# Reading a minibinder's interface with a DUF4279 protein

The surface to be covered is a short strand and several surrounding loops on a DUF4279 domain-containing protein from Dactylosporangium. The binder is a 68-residue minibinder with three helices. All structures and binding effects here are predicted by computation, not measured in a laboratory.

Target sequence: MAPLTDDDDEPLPLCVQGGHLRLEPAVDGDQDFDPAEVTRLIGLEPTWTRHRLDDGVPPYTASGWWIDLPRRAEFNTEVLVREILDIIEPHASGLAQARRRFGLSAGIYICVEVYQMLGSPRLQLPATTLRRLAALDVWLDCEQDLFY

Starting binder: RLKFTKEEATKNMAGAYEQRLEDGKETGEAEEVIREMTEFTLKFFKDPELISMILKEFAKITKEVLSQ

Predicted complex (target, then binder):
């Protein structure tokens, strides 16, 4: 068990979630892009980027562009999805432009860490949220890790 | 190390409770969910203030879910 705190008698929360928006090449292979130009086109600063030719990057590793959400005690996965949508939606035109320019896919990744055997959060998105994802042509991936 | 406030822990437990209670309502098992989640809370947490906060949220959610 990987505890969230180890200096307090109070037990860990049931569930911790985090996630990110990421852009990466849409087609398999050694496709490169300039993360700085993606930033300029979108008009939004990323949390971090990777350029394929940066020091320490293994061969054939793609360039990437990420906006991370901090991990928090949260049981409702949609809250994180909506936070990312709120961030990127005002930049939809720039996102589309960057994607066309460099042949990129855009997606939201959510990681759910469950620490107690009381059920994991259901991934239940209302139609309005699903329409927002579809309108931006953004995929959603949700991974749940169980630590009990 | 990541630490959580009592408010964060309460919100986290409230979410799990609501989800289980809604499912239990559909299956006729709402009373069992109430009992199990209350018993878990009393056994799992040590801080009386936190327990009180959680059980207060459970009562609020129960009223909302079971009254429609």
């Amino acid at each position: 068990m990987a505890p969230l705190t180890d200096d307090d008698d109070e037990p860990l929360p049931l569930c911790v979630q985090g996630g990110h928006l990421r852009l990466e090449p849409a087609v398999d292979g050694d496709q490169d892009f300039d993360p700085a130009e993606v930033t300029r086109l979108i008009g939004l600063e990323p949390t971090w980027t990777r350029h394929r030719l940066d020091d320490g990057v293994p061969p054939y590793t793609a360039s990437g562009w990420w906006i991370d959400l901090p991990r928090r005690a949260e049981f409702n996965t949609e809250v994180l999805v909506r936070e990312i949508l709120d961030i990127i939606e005002p930049h939809a035109s720039g996102l589309a432009q960057a994607r066309r320019r460099f042949g990129l896919s855009a997606g939201i990744y959510i990681c759910v860490e469950v620490y107690q055997m009381l059920g994991s959060p259901r991934l239940q998105l209302p139609a309005t949220t699903l329409r927002r994802l579809a309108a931006l042509d953004v995929w959603l991936d949700c991974e749940q890790d169980l630590f009990y | 190390r990541l630490k959580f406030t009592k408010e964060e822990a309460t919100k986290n437990m409230a979410g799990a409770y609501e989800q289980r209670l809604e499912d239990g309502k559909e299956t006729g098992e709402a009373e069992e969910v109430i009992r199990e989640m209350t018993e878990f809370t009393l056994k799992f947490f040590k801080d009386p203030e936190l327990i009180s906060m959680i059980l207060k949220e459970f009562a609020k959610i129960t009223k909302e879910v079971l009254s429609q």

Each step applies substitutions to the running best, initially the starting binder, and is judged against it. Substitutions always belong to the binder. The starting binder has no reliable modelled pose, so its residues have no assignable contacts.

## Step 1

L2W and K46R change loops, M37K helix 2 and L50Y helix 3. Does predicted binding rise?

Result: No, it falls. The variant has no dependable pose, so contacts cannot explain the drop.

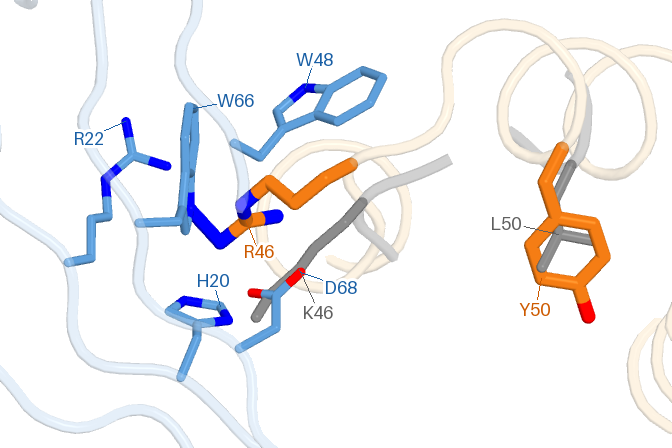
K46R and L50Y near target W48, W66 and D68, with old side chains gray, new ones orange and target residues blue. Here and below, any dashes link polar atoms that lie close in one sampled model; the text follows the consensus of the predictions, so the two can differ.

## Step 2

F4V and F45M replace loop aromatics, while N12H and R20L alter helix 1. Where does the prediction place this variant?

Result: Behind the running best, with its position on the target unresolved.

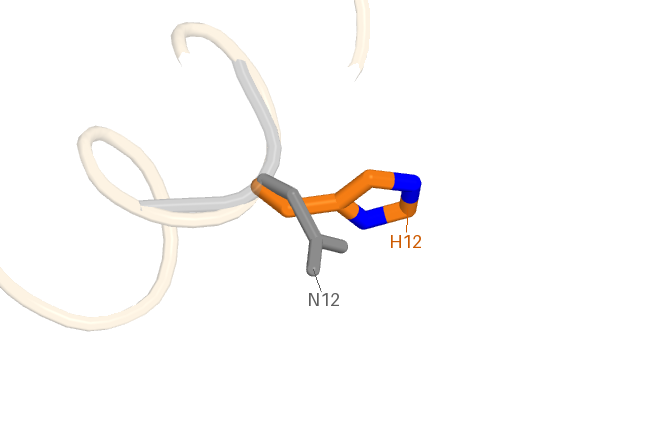
N12H, with no target residue near enough to draw.

## Step 3

F4M and D47R lie in loops, E8D and Q19L in helix 1. Is this variant predicted to bind more strongly?

Result: No, it appears weaker, and no trustworthy interface emerges.

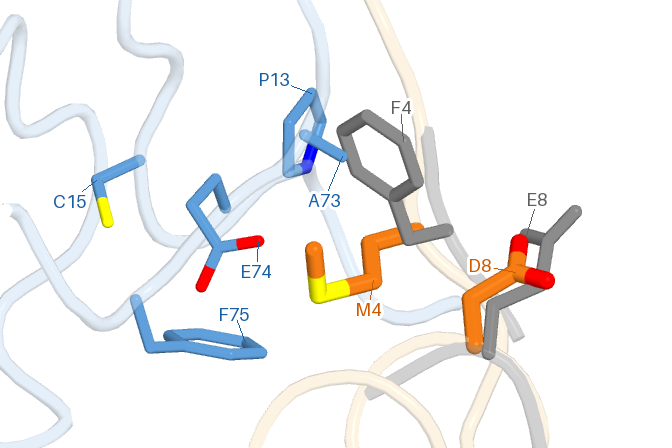
F4M and E8D with target P13, C15 and A73 to F75.

## Step 4

R1L, F45I and D47N change loops, and L50M changes helix 3. Do they raise predicted binding?

Result: They don't; they lower it. Two charges are gone, but the placement remains uncertain.

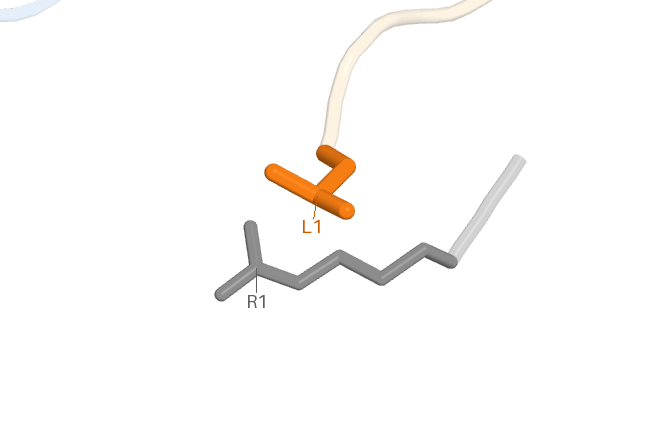
R1L, with no target residue in drawing range.

## Step 5

Loop substitutions R1K and F45L join N12E in helix 1 and F40M in helix 2. Does computed binding rise?

Result: No, it falls, with no settled pose to show why.

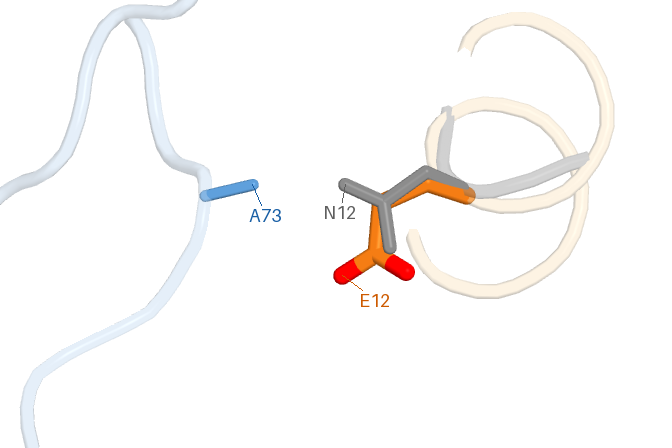
N12E beside target A73.

## Step 6

E8Y and D23F swap helix 1 acids for aromatics, alongside L2I and F45M in loops. Where is this variant expected to stand?

Result: Behind the running best. The added rings bring no well-defined interface.

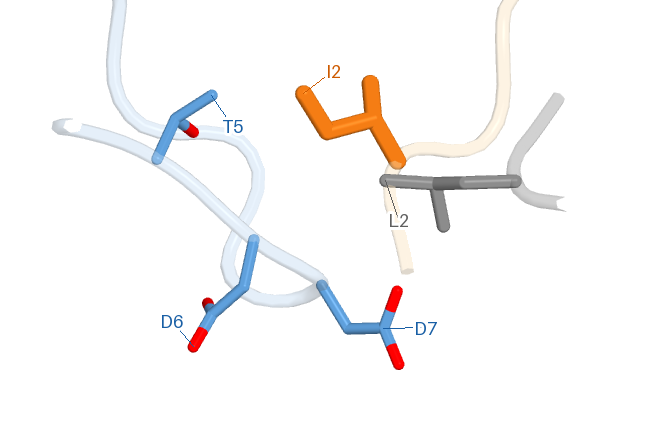
L2I near target T5, D6 and D7.

## Step 7

N12V and E26A alter helix 1, R35K helix 2 and K60P helix 3. Is stronger binding predicted?

Result: No, it appears comparable, and the pose stays doubtful. Proline usually disrupts a helix, but its own effect cannot be separated here. The starting binder is kept.

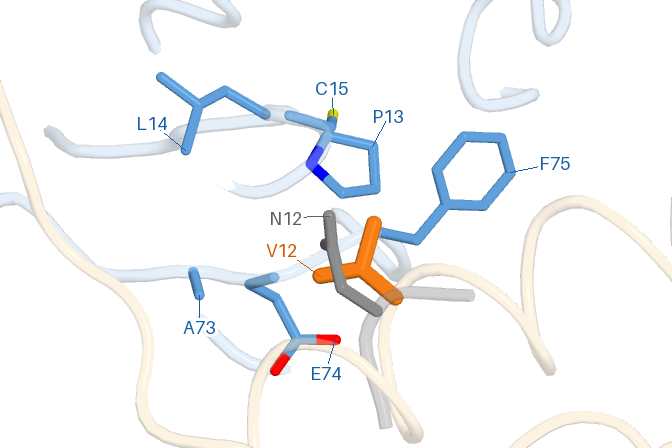
N12V with target P13 to C15 and A73 to F75.

## Step 8

F4L and D47H sit in loops, Q19V in helix 1 and F40L in helix 2. Do they raise modelled binding?

Result: They don't; they lower it, leaving no credible contacts to interpret.

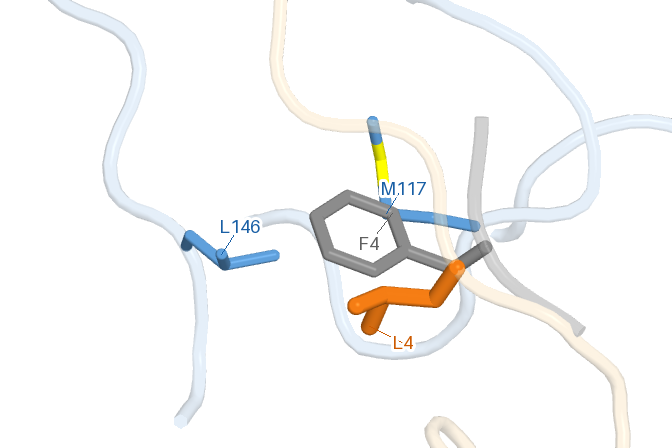
F4L near target M117 and L146.

## Step 9

K3N changes a loop, K11Y helix 1, and M37L and F44I helix 2. Does predicted binding go up?

Result: No, it goes down, and the model cannot place the variant reliably.

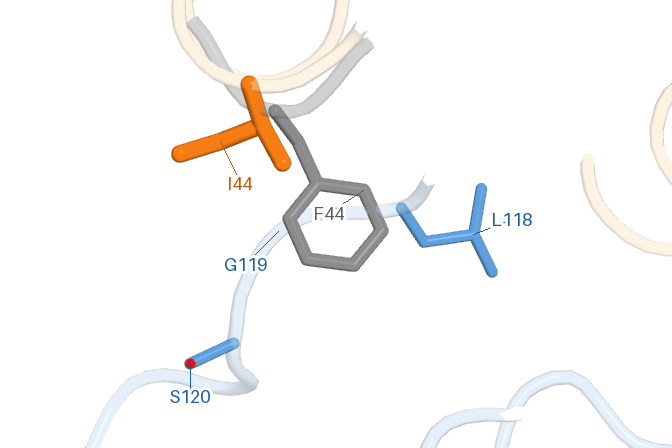
F44I near target L118, G119 and S120.

## Step 10

L2D in the opening loop and M13Q in helix 1 make two hydrophobic positions polar. Where does the prediction put this pair?

Result: Behind the running best, with no firm pose to suggest a cause.

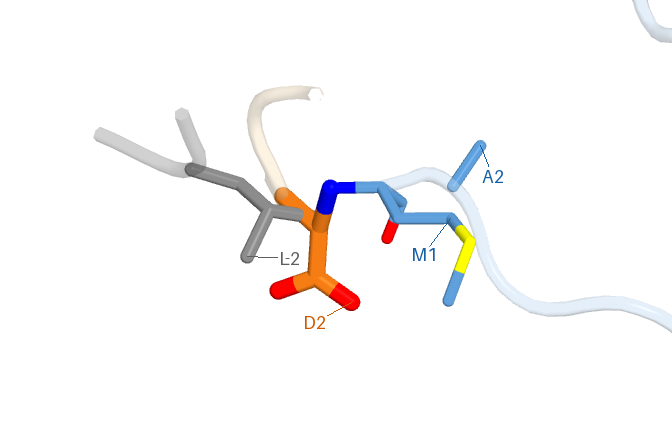
L2D near target M1 and A2.

## Step 11

G15A, A16S and Q19S put small side chains along helix 1, and F44H changes helix 2. Is tighter binding expected?

Result: No, it appears weaker. How the variant docks is unclear.

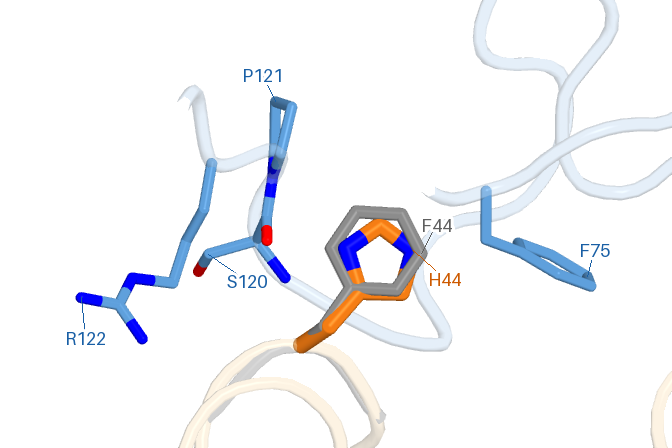
F44H with target F75 and S120 to R122.

## Step 12

R1N, F45V and K46R alter loops, and Q19N shortens a helix 1 side chain. Do they raise computed binding?

Result: They don't; they lower it, and no convincing pose appears.

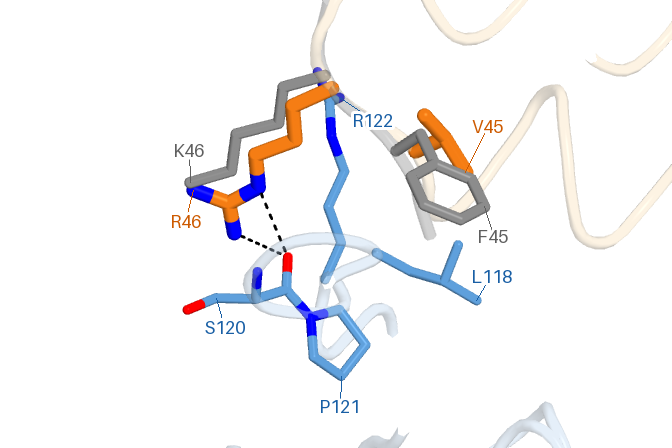
K46R and F45V near target L118 and S120 to R122.

## Step 13

K11Y, N12V and D23E change helix 1, and F44H changes helix 2. None of the old residues has a known partner. Does predicted binding rise?

Result: Yes, it rises greatly, and a well-defined pose appears. All four substitutions enter the running best.

Binder V12 nestles among target L14, C15, A73, E74, F75 and M117, a mostly nonpolar patch that plausibly suits valine better than asparagine. Binder Y11 lies against target E74 and hydrogen-bonds to it. Binder E23, longer than the aspartate it replaces, forms a salt bridge with target R122, and binder H44 rests on target P13.

N12V, K11Y and F44H each appeared earlier in other company without a gain, and D23E is never tested alone, so the credit belongs to the combination.

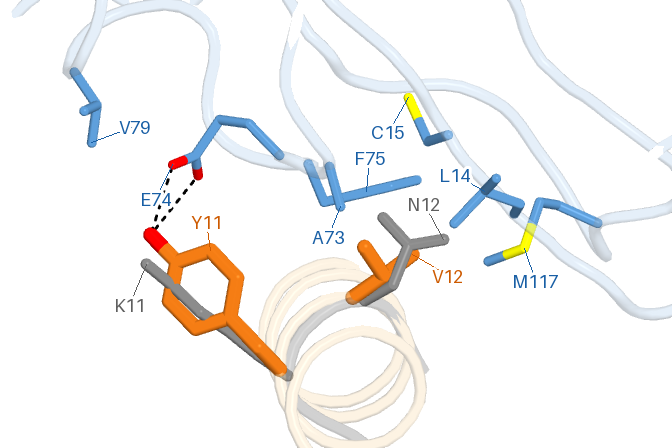
N12V and K11Y with target L14, C15, A73 to F75 and M117.

## Step 14

V12D, A16R and Q19F change helix 1, and F40L changes helix 2. Binder V12 occupies the nonpolar patch, and A16 touches target F75. Binder Q19 contacts target F75, P121 and R122 and hydrogen-bonds to the backbone of target S120 and R122. Binder F40 covers target P13, M117 and L118. Where is the variant predicted to stand?

Result: Far behind the running best, and the defined pose is lost. Each change could contribute: aspartate brings charge into a greasy site, arginine may crowd target F75, phenylalanine cannot make glutamine's hydrogen bonds, and leucine offers less surface than a ring.

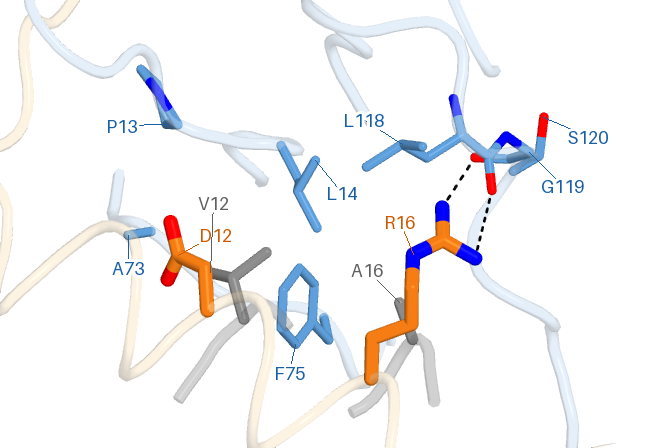
V12D and A16R with target P13, L14, A73, F75 and L118.

## Step 15

R1P changes the opening loop, while E8L, V12T and Q19R change helix 1. Binder R1 has no lasting contact and E8 touches target A73. Binder V12 fills the nonpolar patch, and Q19 bonds to the target's backbone. Is stronger binding predicted?

Result: No, it appears far weaker, with no dependable pose left. Threonine keeps valine's shape but adds a hydroxyl that may be costly to bury, and arginine may not reproduce glutamine's bonding geometry. Both this step and step 14 alter binder positions 12 and 19, which suggests they matter without separating them.

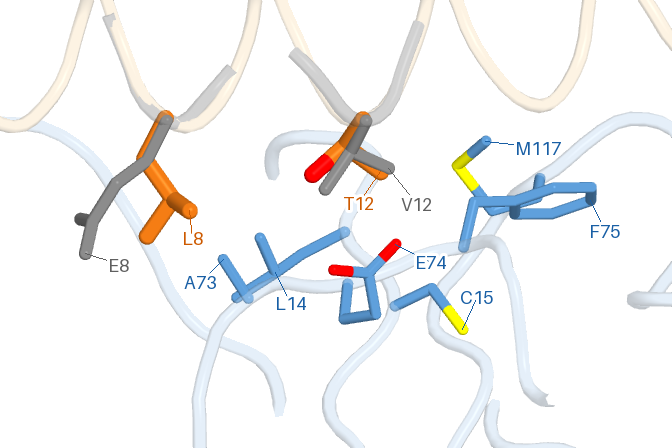
V12T and E8L with target L14, C15, A73 to F75 and M117.

## Step 16

M13Y changes helix 1 and K43N helix 2. Binder M13 leans on target M117, while K43 has no regular partner. Do they raise modelled binding?

Result: They don't; they lower it, and the running best stays. Binder Y13 now meets target L14 and L118, while N43 remains unengaged. The pose shifts: binder L2 gains target R71, but binder F4, E8 and E23 lose their packing against target L14, A73 and R122, respectively. The bulky ring probably nudges the binder out of place, though K43N may contribute.

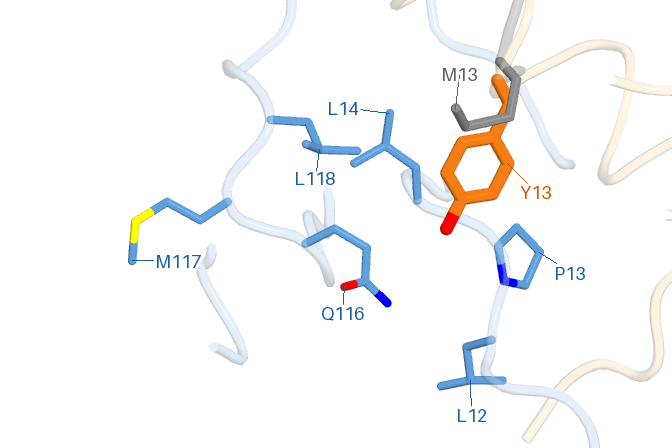
M13Y with target L12 to L14 and Q116 to L118.

## Step 17

L2D changes the opening loop, and E8D shortens an acid in helix 1. Binder L2 lies against target R72, and E8 against target A73. Does computed binding rise?

Result: Yes, by a large margin, and both substitutions are carried forward. Binder D8 keeps the contact with target A73, while D2 has no persistent partner. Elsewhere, binder F4 now packs against target R72, and binder K46 forms a salt bridge with target D6.

An acid may suit the neighborhood of target R71 and R72 better than leucine, but the contacts only partly explain so large a gain. Both substitutions appeared in weaker variants of the starting binder, so context seems important.

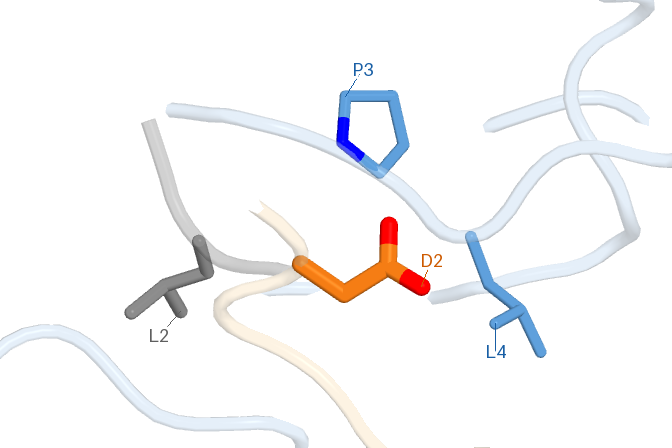
L2D near target P3 and L4.

## Step 18

A9V, M13Q, E18K and G24A all lie in helix 1. Binder A9 only grazes target L4 and L14, and M13 now just brushes target P13 and M117. Binder E18 and G24 have no regular partners. Where does the prediction place this variant?

Result: Ahead of the running best, so all four are kept. Binder V9 packs against target L14, probably filling space that alanine left open. Binder Q13 lies on target M117 and hydrogen-bonds to the backbone of target P13, supplying a donor that methionine lacks without tyrosine's bulk.

Binder K18 and A24 stay unengaged, although alanine may steady the helix. Binder M37 gains target L118, while the bridge from binder K46 to target D6 disappears. No single substitution can claim the gain.

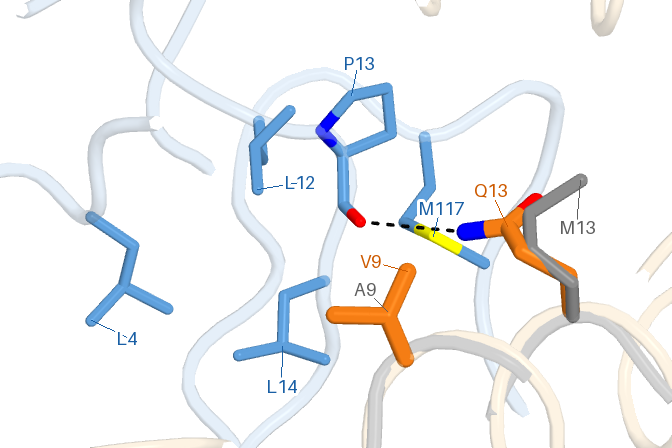
M13Q and A9V with target L4, L12 to L14 and M117.

## The best design

The step 18 variant is the overall best, predicted to bind far better than the start and with a confidently modelled interface. It carries L2D, E8D, A9V, K11Y, N12V, M13Q, E18K, D23E, G24A and F44H.

Final binder: RDKFTKEDVTYVQAGAYKQRLEEAKETGEAEEVIREMTEFTLKHFKDPELISMILKEFAKITKEVLSQ

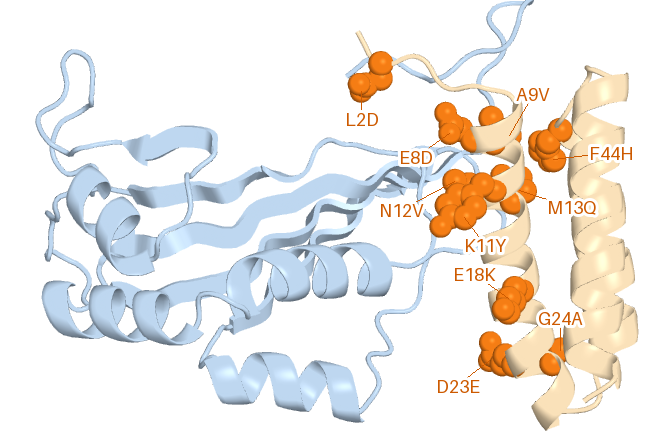
The final complex, with the target pale blue, the binder pale orange and side chains that differ from the start as orange spheres.

## What this target wants

The predictions favor a nonpolar center on binder helix 1: valine at 12 in the patch around target L14, F75 and M117, valine at 9 against target L14, and small alanine at 16 against target F75. Around it, binder F4 covers target L4, L14, V16, R72 and A73, and binder M37, F40, H44 and F45 together cover target L12, P13, M117 and L118.

They also favor well-placed polar partners. Glutamines at binder 13 and 19 bond to the target's backbone, tyrosine at 11 bonds to target E74, and a short acid at 8 sits against target A73. In the final model, binder D2, E23 and K46 form salt bridges with target R71, R122 and E10, respectively.

The predictions argue against polar or charged residues at binder position 12, bulk at 13 or 16, and giving up Q19 or F40. Since every substitution is tested in a group, these preferences remain inferences.